Substitutions in a minibinder against a bacterial polyketide cyclase

The target, a bacterial polyketide cyclase, has this sequence: MPRKNPVTPEDSQPRSIVEAYHRAWTGGDVETAMAFVADDVSCRAPGVDLHGKSEYEQFIGGFAPRLTGLVDIASFADGNRVALFYCPQTAVADAAPVAECFTVEGGKIVDSVLIFDRLSFAPPADKA

The starting binder, 63 residues long, has this one: GRSLRDATPAERAAIARFLREILARSLSEDYEVARRVLRELGLDDVELEPSPDGGFVLARPLQ

Structure prediction before any mutation:
Amino acid sequence: MPRKNPVTPEDSQPRSIVEAYHRAWTGGDVETAMAFVADDVSCRAPGVDLHGKSEYEQFIGGFAPRLTGLVDIASFADGNRVALFYCPQTAVADAAPVAECFTVEGGKIVDSVLIFDRLSFAPPADKA
Amino acid sequence: GRSLRDATPAERAAIARFLREILARSLSEDYEVARRVLRELGLDDVELEPSPDGGFVLARPLQ
């Protein structure tokens, strides 16, 4: 019988945490994704500044049902920081690129920051 | 498990193209978020300049 130590490097790797989070919410399971998010998480994105797990859940929970597809481009990790590059697809965006950077502490996402073109996810604006 | 330090030159170039596409279409009020992402990626020596057509242009190539 294998005996579990409190933490092993592979089991607590920040990349694994972030990839599990990403797979869950993009697969429509926001509840499972939120298990990887700290209660005091912070998140910054275009037009968005979120504090706490409840606001974070509202943000991804409002977006996740709009996904019609997803293209994962790359992921990287350096220590407790993880970066994802991916293109979510929605009814209004074919493959709009997103870069997302996470900080993981104690097996939980404690901070994230995203950059994307928010006009790609909105109706076309009228021209002046 | 790939570290960003271990990215190949080709991978870095692909990331740079990906970031340039995002930045070219970003709104001016999103400058601080864009700068934060560049810093988290270890690219904080790269300057962002506003484009006359909107969005941002990288002042130097990333590779």
């Amino acid at each position: 019988m294998p005996r579990k130590n409190p933490v092993t490097p592979e089991d607590s790797q920040p990349r694994s945490i972030v990839e599990a989070y990403h797979r869950a919410w993009t697969g429509g399971d926001v509840e499972t994704a939120m298990a990887f998010v700290a209660d005091d998480v912070s998140c910054r994105a275009p037009g968005v500044d979120l504090h706490g797990k409840s606001e974070y859940e509202q943000f991804i929970g409002g977006f996740a049902p709009r996904l019609t597809g997803l293209v994962d481009i790359a992921s990287f990790a350096d220590g407790n920081r993880v970066a994802l590059f991916y293109c979510p697809q929605t009814a209004v965006a074919d493959a709009a690129p997103v870069a997302e950077c996470f900080t993981v502490e104690g097996g939980k996402i404690v901070d994230s920051v995203l950059i994307f073109d928010r006009l790609s996810f909105a109706p076309p604006a009228d021209k002046a | 498990g790939r570290s960003l330090r271990d990215a190949t030159p080709a991978e870095r170039a692909a990331i740079a193209r990906f970031l340039r596409e995002i930045l070219a279409r970003s709104l001016s009020e999103d400058y601080e978020v864009a700068r934060r992402v560049l810093r988290e990626l270890g690219l904080d020596d790269v300057e962002l300049e506003p484009s006359p057509d909107g969005g941002f242009v990288l002042a130097r190539p990333l590779q």

The site is a largely hydrophobic stretch of the target's strands and loops, including F76, F85, V98 and I115, bordered by charged residues such as R81, D111, D117 and R118. The binder covers it with two helices and adjoining loops. All structures and binding effects here are inferred by computation, not observed. Each step alters the binder and is compared with the baseline, the best design so far.

Step 1 changes L to H at position 4 and F to Q at position 18, and binding is predicted to weaken greatly. The binder's L4 rests on target F76, while F18, in the first helix, lies against target I73, F85, C87, P97 and V98. The variant has no reliable pose, plausibly because both hydrophobic contacts turn polar at once.

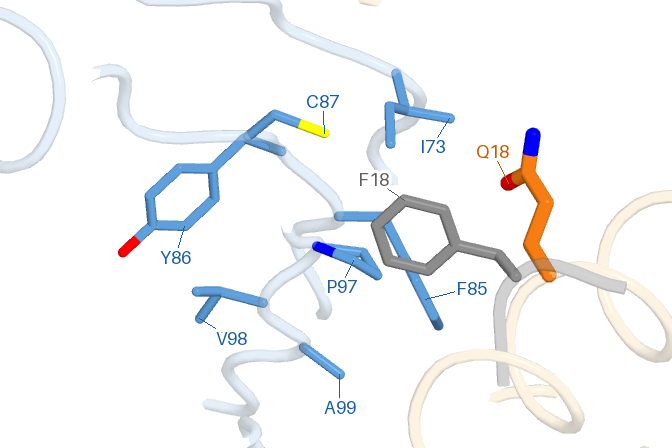
F to Q at position 18 near target I73, F85 and P97, with the old side chain gray, the new one orange and target residues blue. Only one of the repeated predictions is pictured each time, with dashes for its possible hydrogen bonds; the text counts only contacts that most of the models share.

Step 2 combines F to L at position 18 with V to W at position 33, and the modelled interface deteriorates. The smaller leucine no longer reaches target C87 and V98. In the second helix, tryptophan gives up valine's contact with target I115 and lies toward R44 and P46. The binder's R25 also loses its salt bridge to target D117, although new contacts form elsewhere.

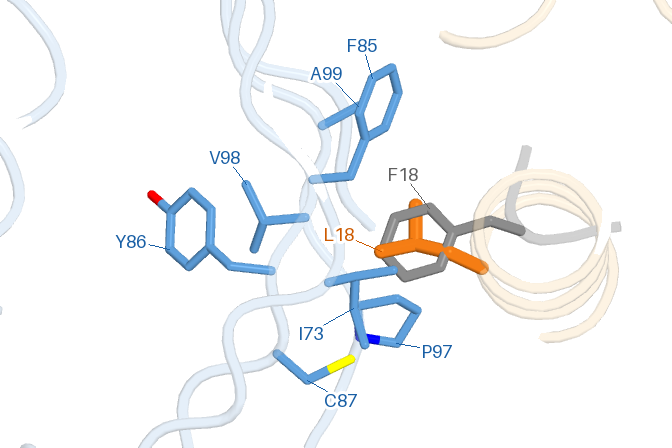
F to L at position 18, with target I73, F85, C87, P97 and V98.

Step 3, R to P at position 2 with D to K at position 30, is expected to hurt badly. No dependable pose emerges. Proline lacks an amide hydrogen, which may disrupt the backbone hydrogen bonding to target A77, and lysine puts a positive charge where aspartate pairs with target R118.

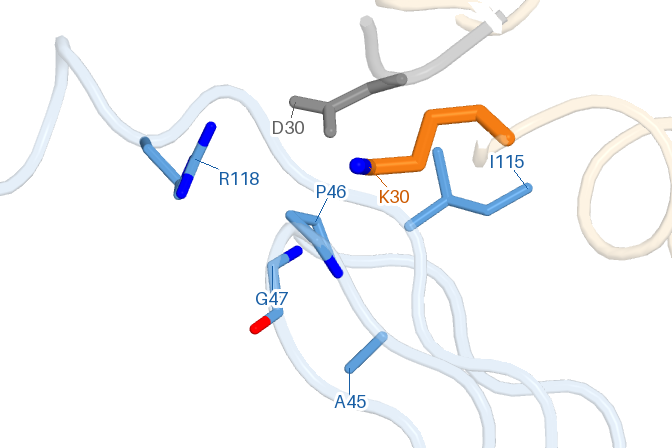
D to K at position 30, near target P46 and R118.

With R to W at position 2 and R to A at position 25, step 4 is far less likely to bind, by the model. Its placement is uncertain. Alanine cannot keep the salt bridge to target D117, and the bulky tryptophan may disturb the backbone pairing with target A77.

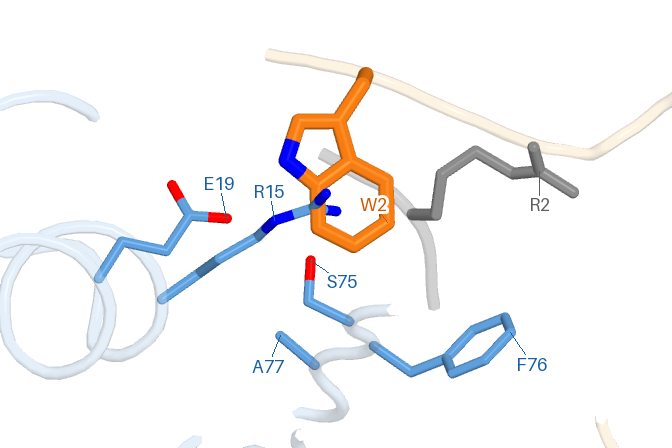
R to W at position 2, laid onto the earlier pose near target F76 and A77.

Step 5 makes V to I at position 37 and L to S at position 41, and is predicted to weaken binding. Isoleucine keeps target V113 and I115, trading L114 for A99, E100 and C101. Serine only grazes target F85 and C101, which leucine covers, so lost hydrophobic packing is a reasonable suspect.

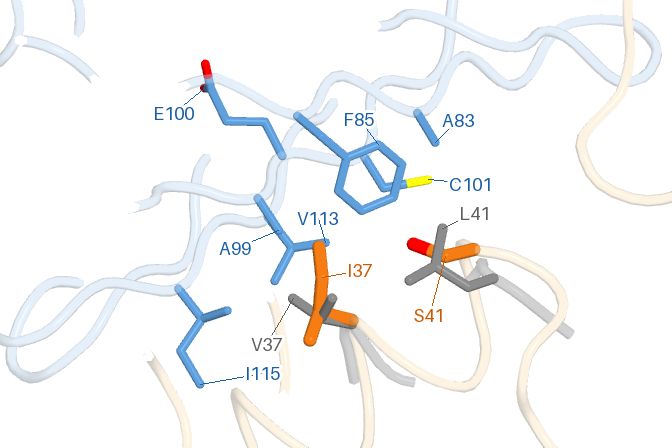
V to I at position 37 and L to S at position 41, with target F85, C101, V113 and I115.

In step 6, F to L at position 18 and L to Q at position 19, the modelled interface deteriorates sharply. Both original residues touch target F85, and the variant finds no convincing pose. Since L18 still docks in step 2, a polar glutamine against that ring may be the added burden.

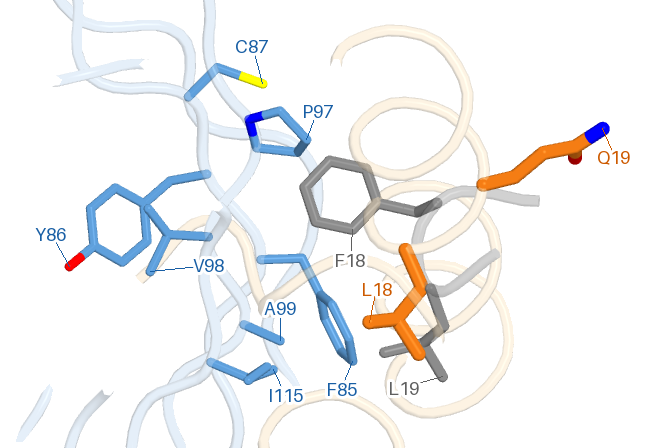
F to L at position 18 and L to Q at position 19, laid onto the earlier pose near target F85 and V98.

Step 7 tries L to I at position 4 and L to M at position 27, with little predicted change. These similarly sized hydrophobic side chains keep their contacts with target F76 and R118, respectively. The starting design remains the baseline.

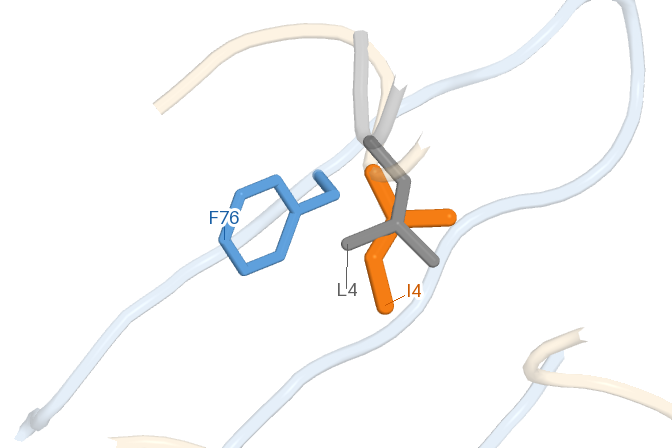
L to I at position 4, beside target F76.

Step 8 pairs F to H at position 18 with E to R at position 21, and is predicted to strengthen binding. Histidine keeps a ring against target F85, P97 and V98 and adds a hydrogen bond to the V98 backbone. Where glutamate only brushes target P97, arginine lies against it and hydrogen bonds to the A95 backbone. Either may help by satisfying exposed backbone groups, and both enter the baseline.

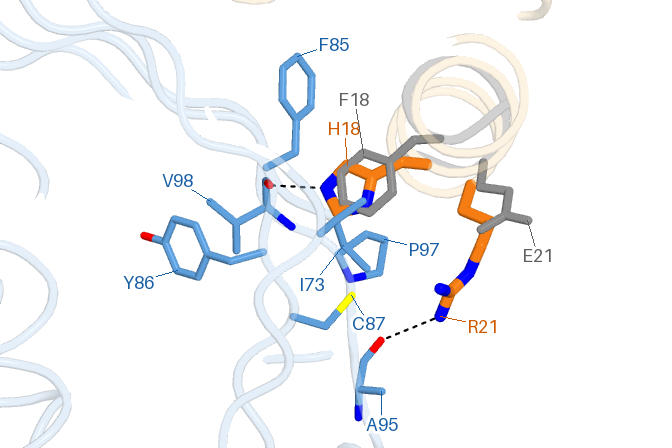
F to H at position 18 and E to R at position 21, with target F85, A95, P97 and V98.

Step 9, L to F at position 23 with E to R at position 40, leaves the modelled interface about as good as before. Phenylalanine makes fuller contact with target I115. Position 40 swaps its salt bridge to target R81 for one to D111, but now sits near the like charge of R81, and the binder's R36 loses D111. The gains and losses may cancel, and the baseline stands.

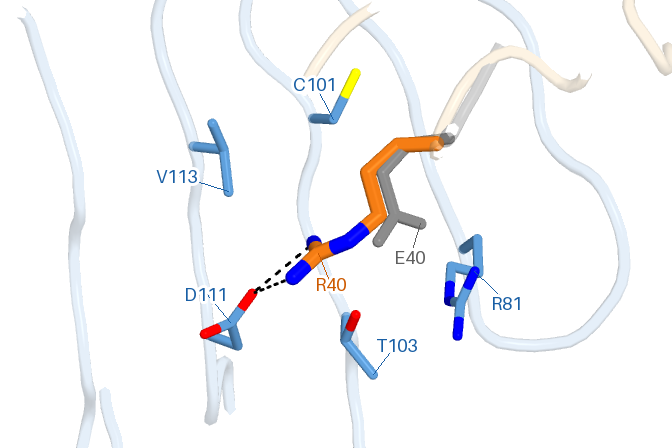
E to R at position 40, with target R81, C101 and D111.

Step 10 changes E to Q at position 40 and L to R at position 41, and is expected to hurt severely. The model cannot place this binder with confidence. Glutamine gives up the salt bridge to target R81, while arginine brings a charge to the nonpolar patch at target F85 and C101.

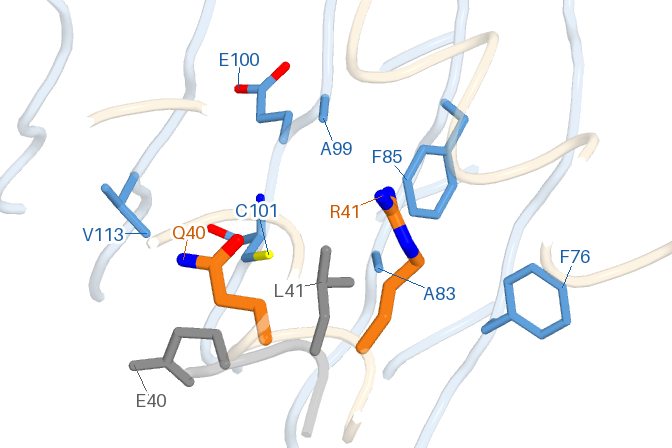
E to Q at position 40 and L to R at position 41, laid onto the earlier pose near target F85 and C101.

After L to F at position 4 and V to N at position 37 in step 11, binding is predicted to be much weaker. Phenylalanine still meets target F76. Asparagine loses target L114 and holds a polar amide against V113 and I115, probably at the cost of shedding water, though the phenylalanine may contribute too.

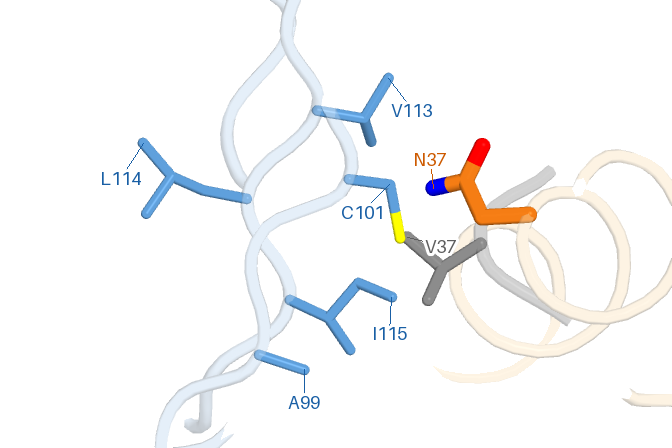
V to N at position 37, with target V113, L114 and I115.

Step 12 makes I to V at position 15 and R to G at position 60, and the modelled interface improves. Valine touches target F76 and F85 just as isoleucine does, and position 60 has no lasting target contact in either form. The binder's A34 regains a contact with target I115 lost in step 8, but the contacts hardly explain the gain. Both substitutions join the baseline.

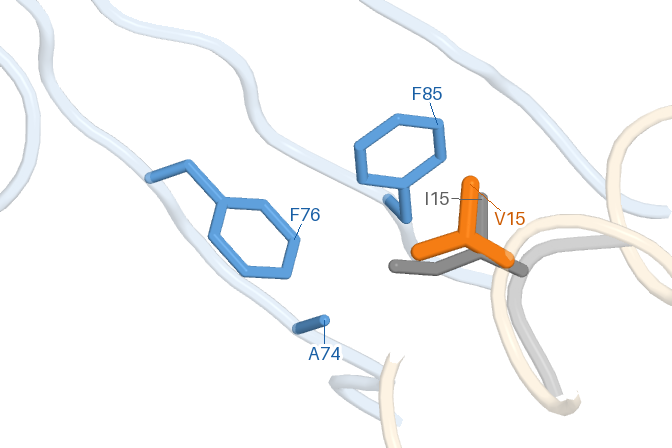
I to V at position 15, beside target F76 and F85.

Step 13, A to I at position 14 with A to M at position 34, is less likely to bind, by the model. Position 14 stays clear of the target. Methionine makes less contact with target I115 than alanine does, suggesting that the longer chain fits poorly.

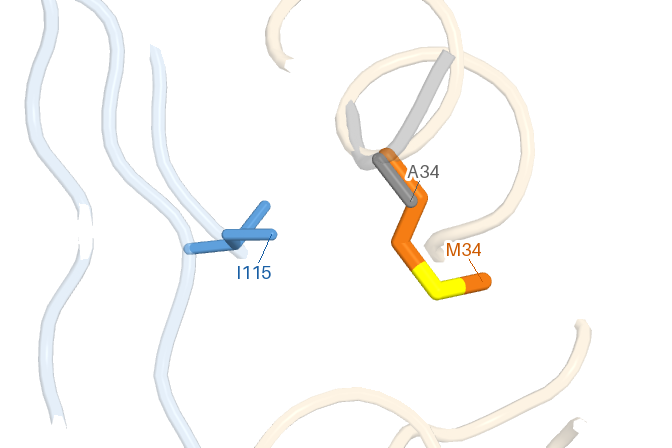
A to M at position 34, beside target I115.

Step 14 combines L to V at position 4 with E to R at position 40, and is predicted to weaken binding greatly. The pose shifts, neither residue holds a target contact, and the binder's hydrogen bonds from S3 to target A77 and from R21 to target A95 disappear. Since R40 is tolerated in step 9, valine's loss of target F76 may matter more.

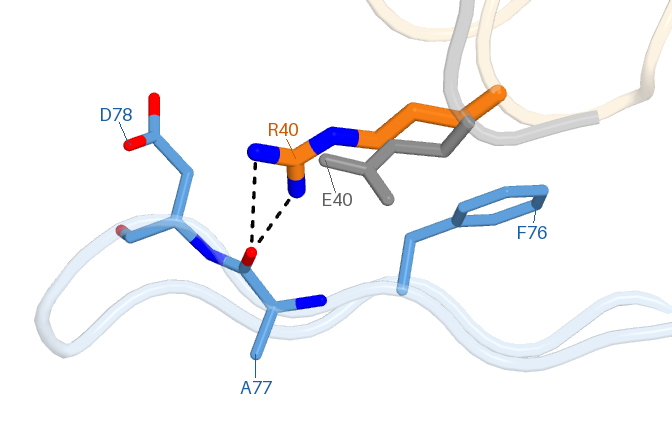
E to R at position 40, with the old binder laid onto the new pose and target F76, A77 and D78 drawn.

In step 15, S to L at position 26 and E to R at position 40 are expected to hurt heavily. No trustworthy pose results. The loop serine only skims target I115 and F116, so leucine may crowd them or distort the loop, on top of the lost pairing with target R81.

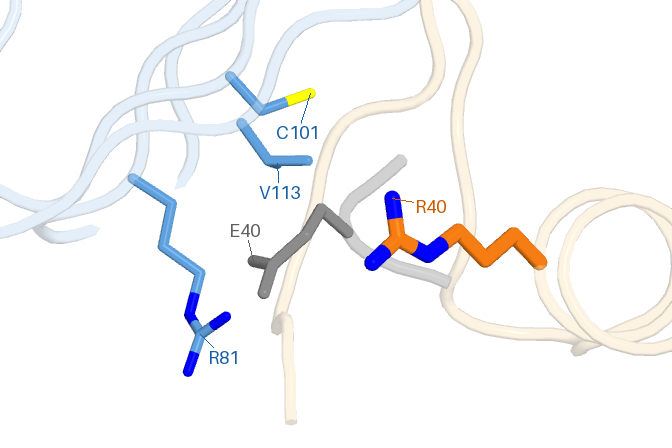
E to R at position 40, laid onto the earlier pose near target R81, C101 and V113.

Step 16 makes R to E at position 36 and E to R at position 40, and predicted binding holds roughly level. E36 pairs with target R44, and R40 takes over target D111 despite the positive R44 and R81 nearby. The charges seem to find new partners without net benefit, so the baseline stays.

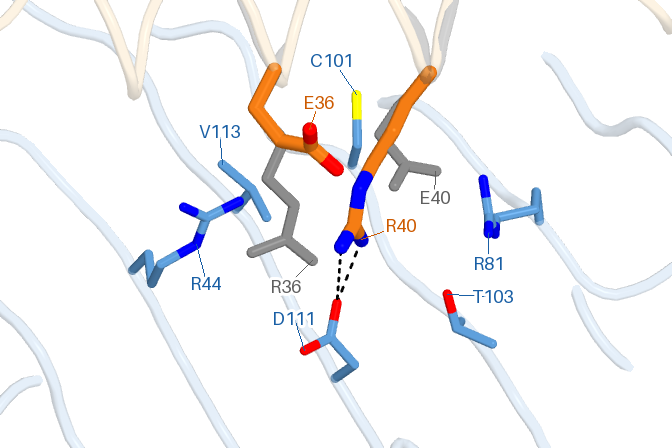
R to E at position 36 and E to R at position 40, with target R44, R81 and D111.

Step 17, E to R at position 40 with D to E at position 53, is expected to make little difference. Position 53 has no stable target contact, and R40 again leaves its pairing with target R81 to take D111 from the binder's R36. Neither substitution is kept.

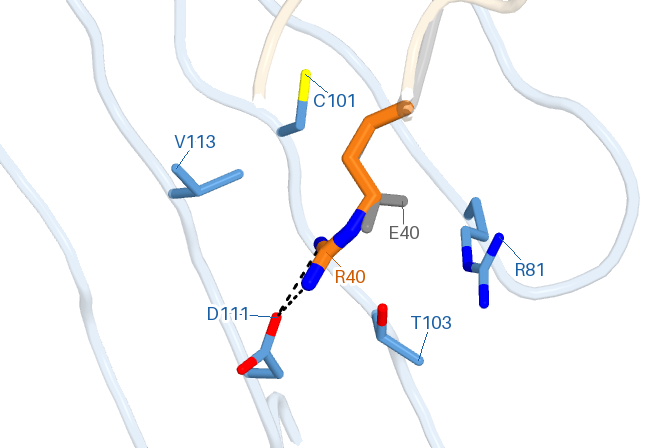
E to R at position 40, with target R81, D111 and V113.

The best design comes from step 12, carries V15, H18, R21 and G60, and is far more likely to bind than the start, by the model. Its sequence is: GRSLRDATPAERAAVARHLRRILARSLSEDYEVARRVLRELGLDDVELEPSPDGGFVLAGPLQ

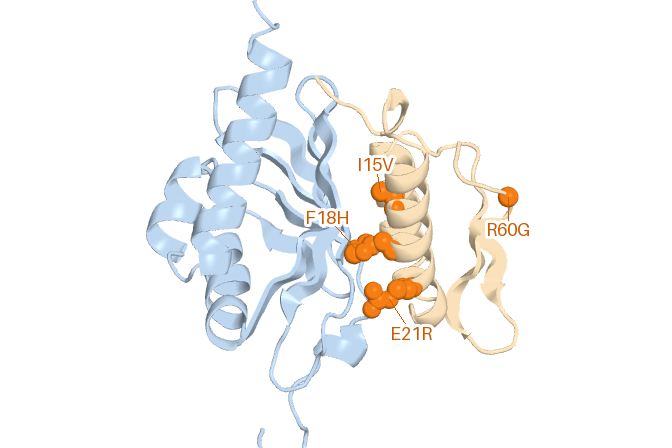
The final complex, with the target pale blue, the binder pale orange and side chains that differ from the start as orange spheres.

Because the substitutions come in pairs, preferences at single positions are inferences. The predictions favor hydrophobic cover of the target's strands: leucine or isoleucine at binder position 4 on target F76, V15, L19 and L41 around target F85, and I22, V33, a small A34 and V37 around target I115. They also favor H18 and R21 together, hydrogen bonding to the target's V98 and A95 backbone.

At the rim, the favored design keeps its backbone pairing with target A77, binder R25 against target D117, and binder E29 and D30 against target R118. Charges at binder positions 36 and 40 can be exchanged, with no predicted gain. The predictions argue against polar residues at 19, 37 and 41, extra bulk at 26, 33 and 34, and disturbing the contacts at 2, 4, 25 and 30.